Designing a small helical binder for a snail HTH psq-type domain

How does a small protein hold on to a surface that is both oily and positively charged? This site, on the HTH psq-type domain-containing protein of Pomacea canaliculata, mixes aromatic and aliphatic side chains with many lysines and arginines. A binder has to cover the first group without burying the second unpartnered. All structures and outcomes here are computed, and none has been measured.

The target sequence is: MPLELAVQAVMMQGVSFRKAAKLFGVGISQLFSSVSKRRGKVSAPRTGLLRKDDEQLLVRRGLEVAHLGVKATRVAVTTLAAKLAEKNRQPFKNYMPCYVWWHKFRRTHAALDEALARASTSAAEDDKFEPDRT

The starting binder, 75 residues in three helices, is: SSELERLKDKYEEQFFDALQEVLEETDDPEDAKALAKLFEKYSNKLDDAEEEEELERVAKEFRSEYEDLVDEIFR

The predicted pose of the binder on its target:
């Protein structure tokens, strides 16, 4: 009951997880799990539609800029992927591929992954998260 | 201040959205537990922050840990 009330507060009333957890005396991790399960059921597809040819284009783009470092390559590849998915009329969630997509993409394409490993010299610098919501 | 609380809520939502995207890609219940614990850890750090500069540091720490966790889950 308290967990269900906290979930409703987050999902229906826009109460933050922190406030709902305090108000109803539930754990934040428990609340996260419950809200995530419900939101996952109503979420739009998490990936855009990319054709095989599109993927080859992305790999080539990544290889062309890999010498500029991991951050620059990620930006170039994810920006192009977003455009291609829109062209295919199935854009990525939030109109940009997320970090999970990028990680899977580079792991799927060994040549790109190896090129990025060779180019990696400046430690990972923090990036901002996705564009702000409103 | 009210601006500080607004920023905390904004970061919290960004953390949630990022973690939910990972959760949608894994079926392993141990991964789900790790994601939930990461959310709790950083939600508590948001609560403890007293100024905007601390929030920016918390967000940077989250990103680092988040990327490490994603790399581990999808190794």
């Amino acid at each position: 009951m308290p967990l269900e009330l906290a979930v409703q507060a987050v999902m229906m009333q826009g109460v933050s997880f922190r406030k709902a957890a305090k108000l109803f005396g539930v754990g934040i991790s428990q609340l996260f799990s419950s809200v995530s399960k419900r939101r996952g059921k109503v979420s739009a597809p998490r990936t855009g539609l990319l054709r095989k040819d599109d993927e080859q284009l992305l790999v080539r783009r990544g290889l062309e800029v890999a010498h500029l470092g991991v951050k620059a390559t990620r930006v170039a590849v994810t920006t192009l992927a977003a455009k291609l998915a829109e062209k295919n009329r199935q854009p990525f969630k939030n109109y940009m591929p997320c970090y999970v997509w990028w990680h899977k993409f580079r792991r799927t394409h060994a040549a790109l992954d190896e090129a990025l490993a060779r180019a990696s010299t400046s430690a990972a610098e923090d990036d901002k998260f996705e564009p702000d919501r409103t | 201040s009210s601006e500080l609380e607004r920023l905390k809520d904004k970061y919290e939502e960004q953390f949630f959205d990022a973690l939910q995207e990972v959760l949608e890609e894994t079926d392993d219940p141990e991964d789900a537990k790790a994601l939930a614990k990461l959310f709790e850890k950083y939600s508590n750090k948001l609560d403890d922050a007293e100024e905007e500069e601390e929030l920016e540091r918390v967000a940077k720490e989250f990103r680092s840990e988040y990327e490490d966790l994603v790399d581990e889950i999808f190794r």

At the start, the binder's first two helices surround target Phe17, Ile28 and Phe32, with acidic side chains reaching target Arg18. Its third helix lies against target Tyr99 and Val100. Each round makes two swaps in the running best, initially this design.

Consider Asp9Glu with Glu12Met, which tends to worsen predicted binding greatly. Beforehand, both first-helix acids form salt bridges with target Arg18, and Glu12 also hydrogen-bonds to the backbone of target Phe17. The variant cannot be placed reliably, so its contacts are unknown. Methionine cannot replace a carboxylate's polar bonds, a plausible cause, though lengthening residue 9 may also matter.

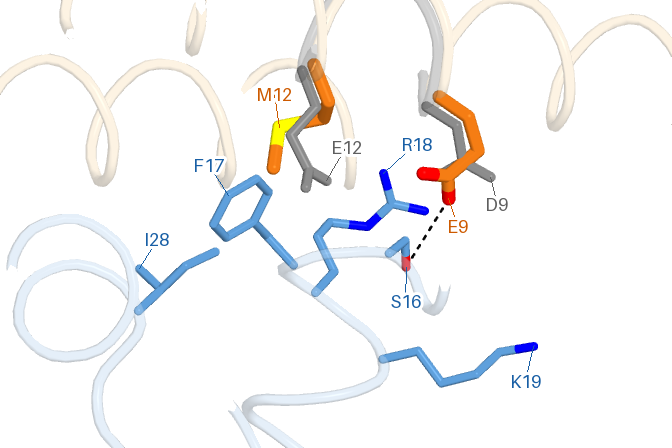
Glu12Met and Asp9Glu near target Ser16, Phe17, Arg18 and Lys19, with old side chains in gray, new ones in orange and target residues in blue. Here and below, any dashes link polar atoms that lie close in one sampled model; some don't hold up in repeat predictions, and the text doesn't count them.

Relative to the running best, Phe16Leu with Leu23Phe seems to leave predicted complex formation about the same. In the first helix, Leu16 keeps target Phe17 and Phe32 but no longer reaches Val35, Ser36 or Arg39. Phe23 meets target Ser36 and Lys37, where leucine had little contact. One gain may offset the other loss, and the starting design stays.

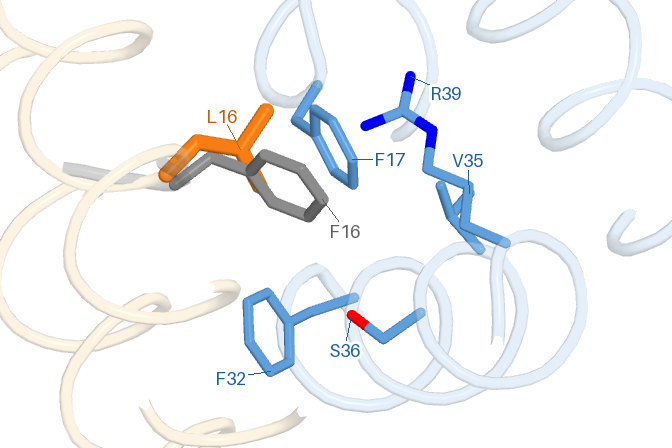
Phe16Leu beside target Phe17, Phe32, Val35, Ser36 and Arg39.

Once Leu35Glu and Arg63Glu are made, the modelled interaction is strengthened. Glu35, in the second helix, rests against target Phe32, which leucine only grazed. Glu63, in the third, only brushes target Arg74, but binder Glu67 now forms a salt bridge with that arginine. Making the binder more negative probably suits this basic surface, although neither swap is tested alone. Both are carried forward.

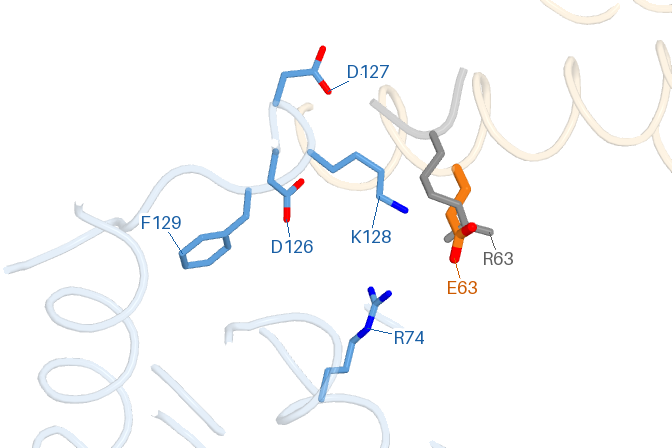
Arg63Glu near target Arg74, Lys128 and Phe129.

Consider Leu19Ile with Lys60Arg, which tends to improve predicted binding. Ile19 sits against target Phe32 as leucine did, while binder Glu35 slips off that ring. In the third helix, Arg60 lies along target Lys128, whereas lysine had no lasting contact. The added contact or a subtly better fit at position 19 could be responsible. Both swaps join the running best.

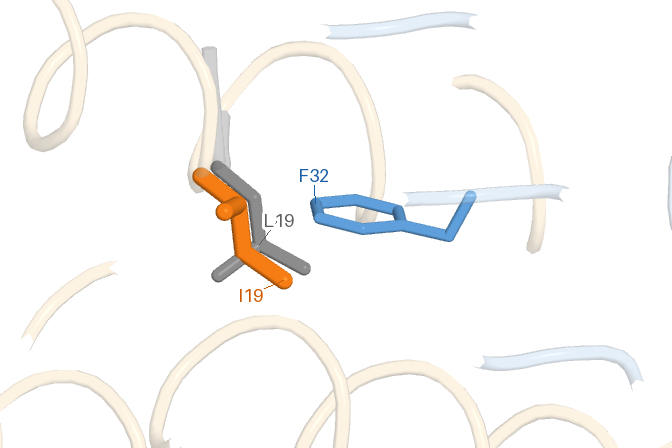
Leu19Ile against target Phe32.

Relative to the running best, Gln20Phe with Glu67Lys seems to disfavor complex formation in the model. Position 20, in the first helix, trades a hydrogen bond to target Ser36 for nonpolar contact with Ser36 and Arg39. Lys67 stays on target Tyr99 and bonds to the backbone of Asp127, but the salt bridge to target Arg74 is gone. Either lost polar bond could contribute.

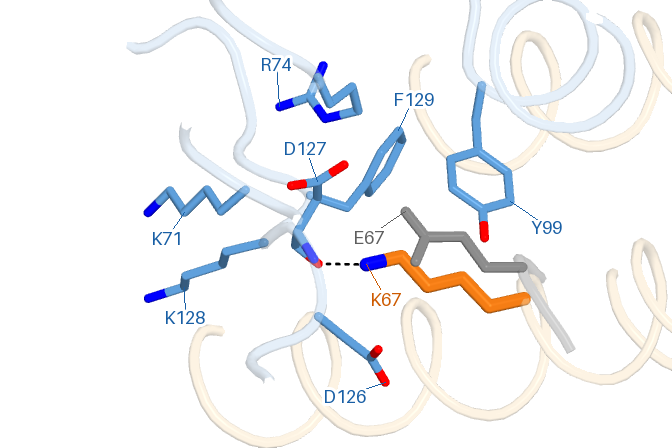
Glu67Lys among target Arg74, Tyr99 and Asp127.

Once Phe16Ala and Glu35Gly are made, the predicted interaction is undermined. Alanine reaches only target Phe17, giving up Phe32, Val35 and Arg39, and binder Leu23 and Ala36 also leave target Phe32. A methyl group is probably too small to cover this patch. Position 35 hardly meets the target either way, but glycine may loosen its helix.

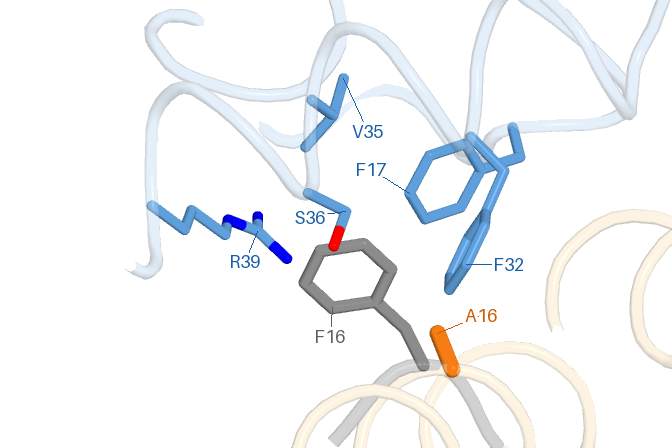
Phe16Ala facing target Phe17, Phe32, Val35 and Arg39.

Consider Gln20Phe with Glu50Lys, which tends to worsen predicted binding. The ring again lies on target Ser36 and Arg39 in place of glutamine's hydrogen bond. Binder position 50 is in a loop and has no stable contact before or after. Suspicion therefore falls on Phe20, although a charge reversal can act at a distance on a basic target.

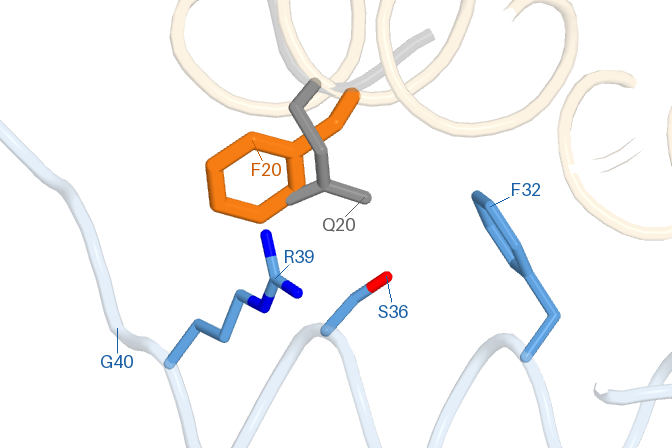
Gln20Phe beside target Ser36 and Arg39.

Relative to the running best, Asp17Glu with Gln20Phe seems to disfavor predicted complex formation. The longer acid at binder position 17 gains a salt bridge to target Arg39, yet Phe20 once more gives up the hydrogen bond to target Ser36. The same result with three different partner swaps suggests that the phenylalanine is the liability, perhaps because a serine hydroxyl is better served by an amide.

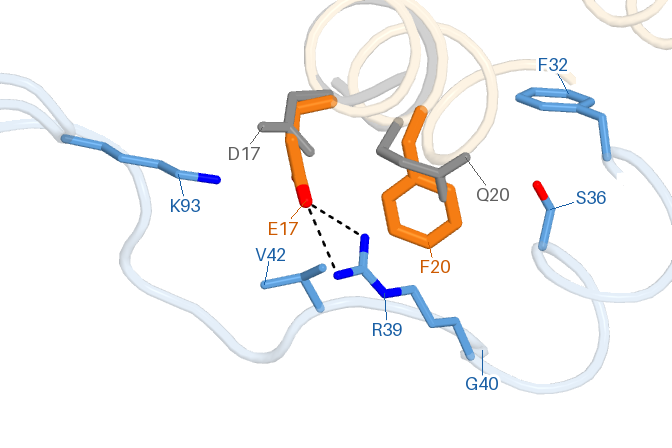
Gln20Phe and Asp17Glu near target Ser36 and Arg39.

Once Glu21Leu and Glu56Arg are made, the computed interaction is weakened. Leu21, in the first helix, keeps contact with target Cys98 but cannot maintain the salt bridge to target Lys93. Position 56, in the third helix, stays clear of the target. Both swaps remove negative charge, so the broken ion pair and the overall charge are each plausible causes.

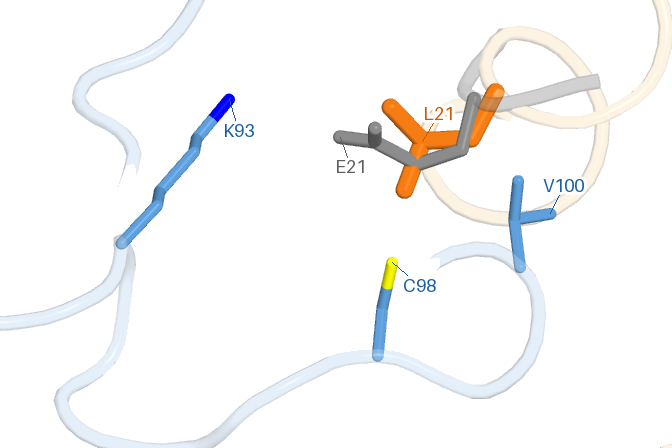
Glu21Leu near target Lys93, Cys98 and Val100.

Consider Arg60Glu with Val70Phe, which tends to worsen predicted binding sharply. Glu60 leaves target Lys128. Valine at 70 fits against target Tyr99, Val100 and His103, whereas phenylalanine keeps only the last two. Binder Asp71 also loses its hydrogen bond to Tyr99, and binder Glu67 its bridge to target Arg74. The bulky ring may be displacing the third helix, though its effect is not isolated.

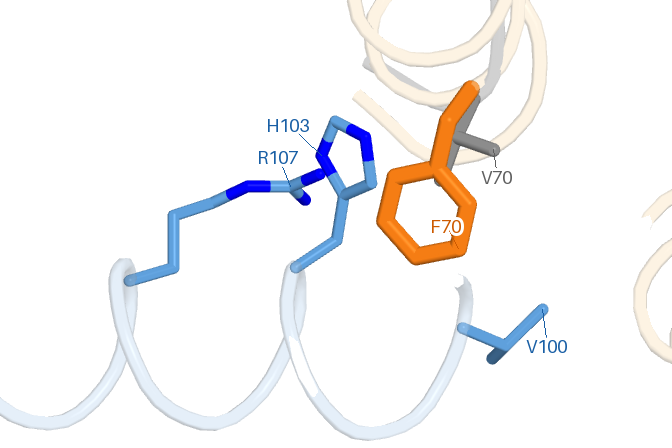
Val70Phe near target Val100, His103 and Arg107, with the old binder laid onto the new pose.

Relative to the running best, Glu24Pro with Thr26Tyr seems to disfavor complex formation strongly in the model. Glu24 had rested on target Lys41 and Ser43, and Thr26, in the following loop, had grazed Lys41. Neither replacement holds a contact, and binder Asp27 loses its salt bridge to Lys41. Proline lacks a backbone amide hydrogen and may distort the end of the first helix.

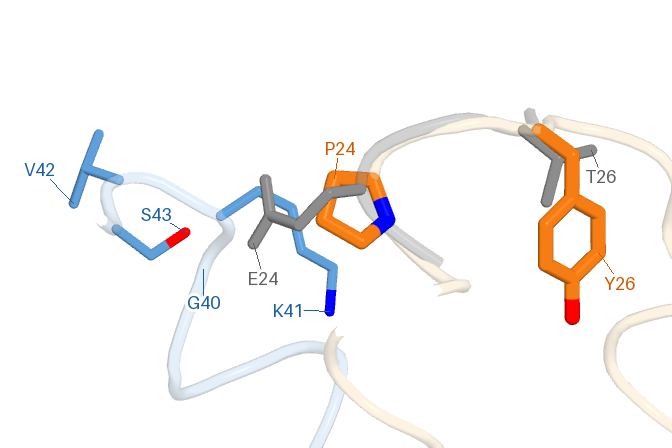
Glu24Pro and Thr26Tyr beside target Lys41 and Ser43.

Once Ala36His and Glu40Trp are made, the predicted interaction is badly undermined. In the second helix, position 36 shifts from target Ser29 and Phe32 to Phe32 and Ser33. Position 40 keeps target Ile28 but also loses Ser29, and binder Ser43 comes off Ile28. The helices probably approach too closely here to accommodate both large rings.

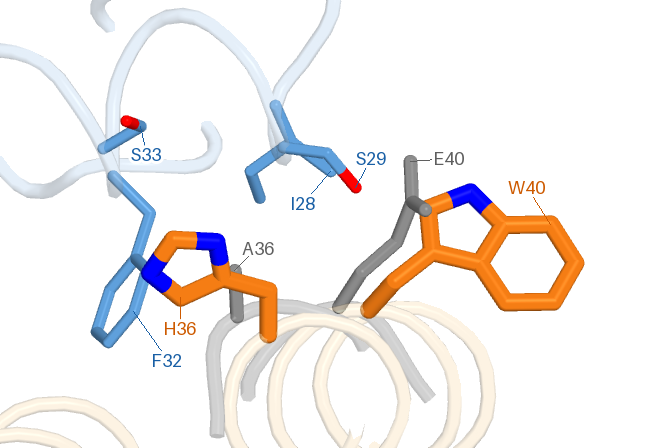
Ala36His and Glu40Trp against target Ile28, Ser29, Phe32 and Ser33.

Consider Glu12Ile with Arg60Gln, which tends to worsen predicted binding considerably. Glu12 accepts hydrogen bonds from the backbone of target Phe17 and Arg18 and pairs with the Arg18 side chain. Isoleucine merely leans on that arginine, which now has the like charge of binder Lys8 nearby. Gln60 loses target Lys128. The dismantled polar network looks the likelier cause, but both swaps may contribute.

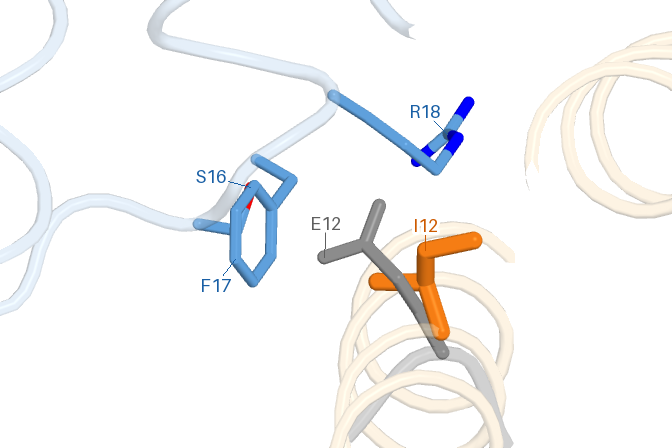
Glu12Ile at target Ser16, Phe17 and Arg18.

Relative to the running best, Phe16Tyr with Glu67Gln seems to leave predicted complex formation essentially unaffected. Tyrosine keeps target Phe17 and Phe32, loses Val35 and adds a hydrogen bond to Arg39. Gln67 stays on target Tyr99 without the salt bridge to target Arg74. That bridge is either dispensable or compensated for, and the running best is retained.

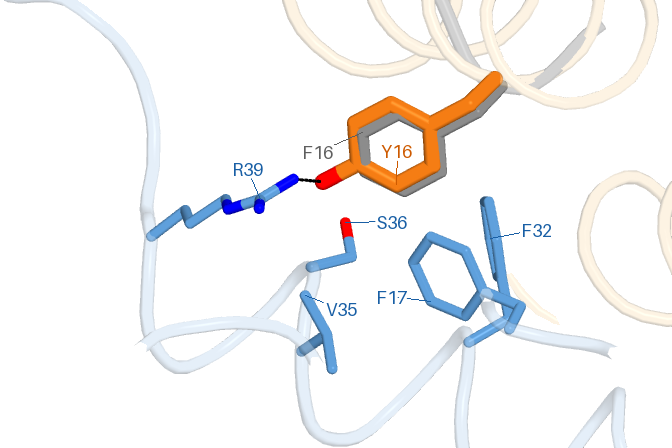
Phe16Tyr beside target Phe17, Phe32, Val35 and Arg39.

Once Lys10Arg and Glu67Gly are made, the modelled interaction is severely weakened. Arg10, in the first helix, gains contact with target Pro131. Gly67 loses the bridge to target Arg74 and nearly all contact with Tyr99, while binder Val70 leaves target Val100. Since glutamine was tolerated without the bridge, lost packing and a more flexible helix are better explanations than charge alone.

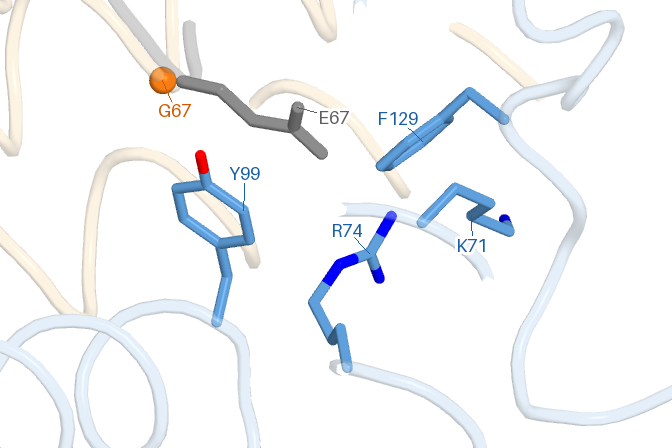
Glu67Gly near target Arg74 and Tyr99.

Consider Glu25Tyr with Val70Ser, which tends to worsen predicted binding. At the end of the first helix, position 25 exchanges a salt bridge with target Lys104 for contact with target Val100. Ser70 retains only target Tyr99, losing Val100 and His103. The tyrosine apparently does not make up for a lost ion pair and a smaller, more polar residue at 70.

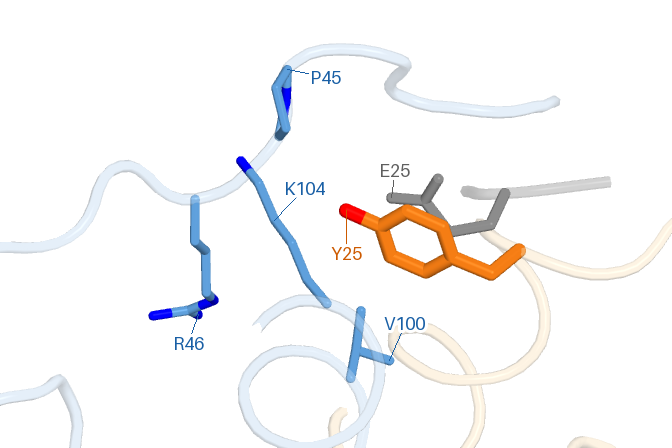
Glu25Tyr near target Val100 and Lys104.

Relative to the running best, Glu12Leu with Thr26Gln seems to disfavor predicted complex formation. Like isoleucine, leucine touches target Arg18 but supplies neither the salt bridge nor the backbone hydrogen bonds. Gln26 gives up only a glancing contact with target Lys41, though binder Asp27 also loses its bridge there. Every nonpolar replacement of Glu12 accompanies a decline, which points to the carboxylate itself.

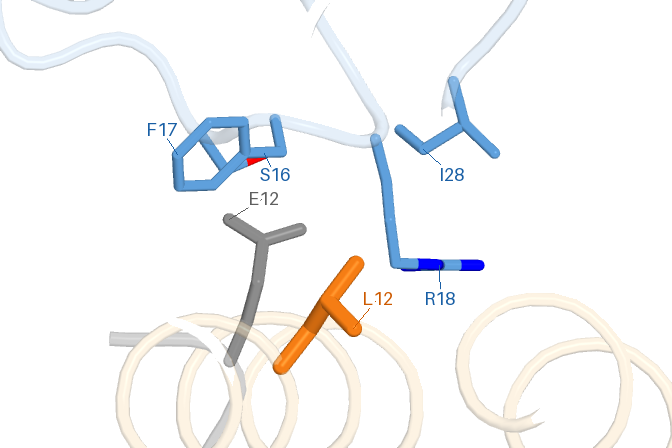
Glu12Leu at target Ser16, Phe17 and Arg18.

The best design overall comes from the fourth round and carries Leu19Ile, Leu35Glu, Lys60Arg and Arg63Glu. It is predicted to bind far better than the start, with a confidently modelled interface.

Its sequence is: SSELERLKDKYEEQFFDAIQEVLEETDDPEDAKAEAKLFEKYSNKLDDAEEEEELERVAREFESEYEDLVDEIFR

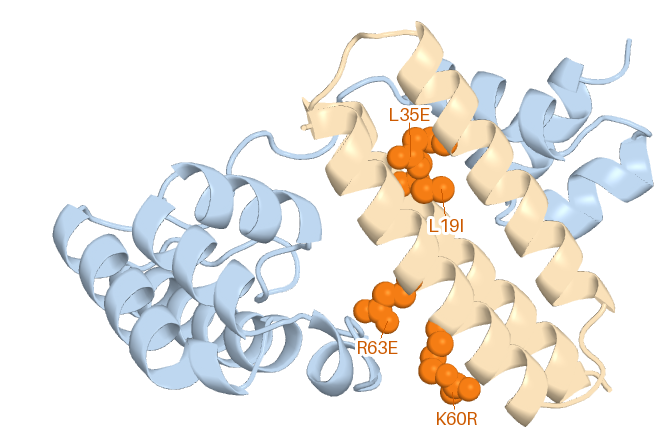
The whole final complex, with the target in pale blue, the binder in pale orange and side chains that differ from the start as orange spheres.

The predictions favor a snug nonpolar center bordered by acids, with the caution that swaps were always judged in pairs. Binder Phe16, Ile19, Leu23, Ala36 and Phe39 cover the patch around target Phe17 and Phe32. Position 16 appears to want a sizable hydrophobic side chain, with leucine or tyrosine tolerated in the combinations tried. Against target Tyr99, Val100 and His103, position 70 suits a compact valine, and position 67 a glutamate or glutamine that can lie on the tyrosine.

Around that center, the models most consistently favor Glu12, which engages both target Arg18 and the neighboring backbone, and Gln20, which bonds to target Ser36. They also favor keeping binder Glu21, Glu25 and Asp27 opposite target Lys93, Lys104 and Lys41. Binder Arg60 and Glu63 add contacts with target Lys128 and Phe129 in the best design. The changes to avoid, on these predictions, are nonpolar replacements for those polar partners, large rings at binder positions 36, 40 and 70, and glycine or proline in the contacting helices.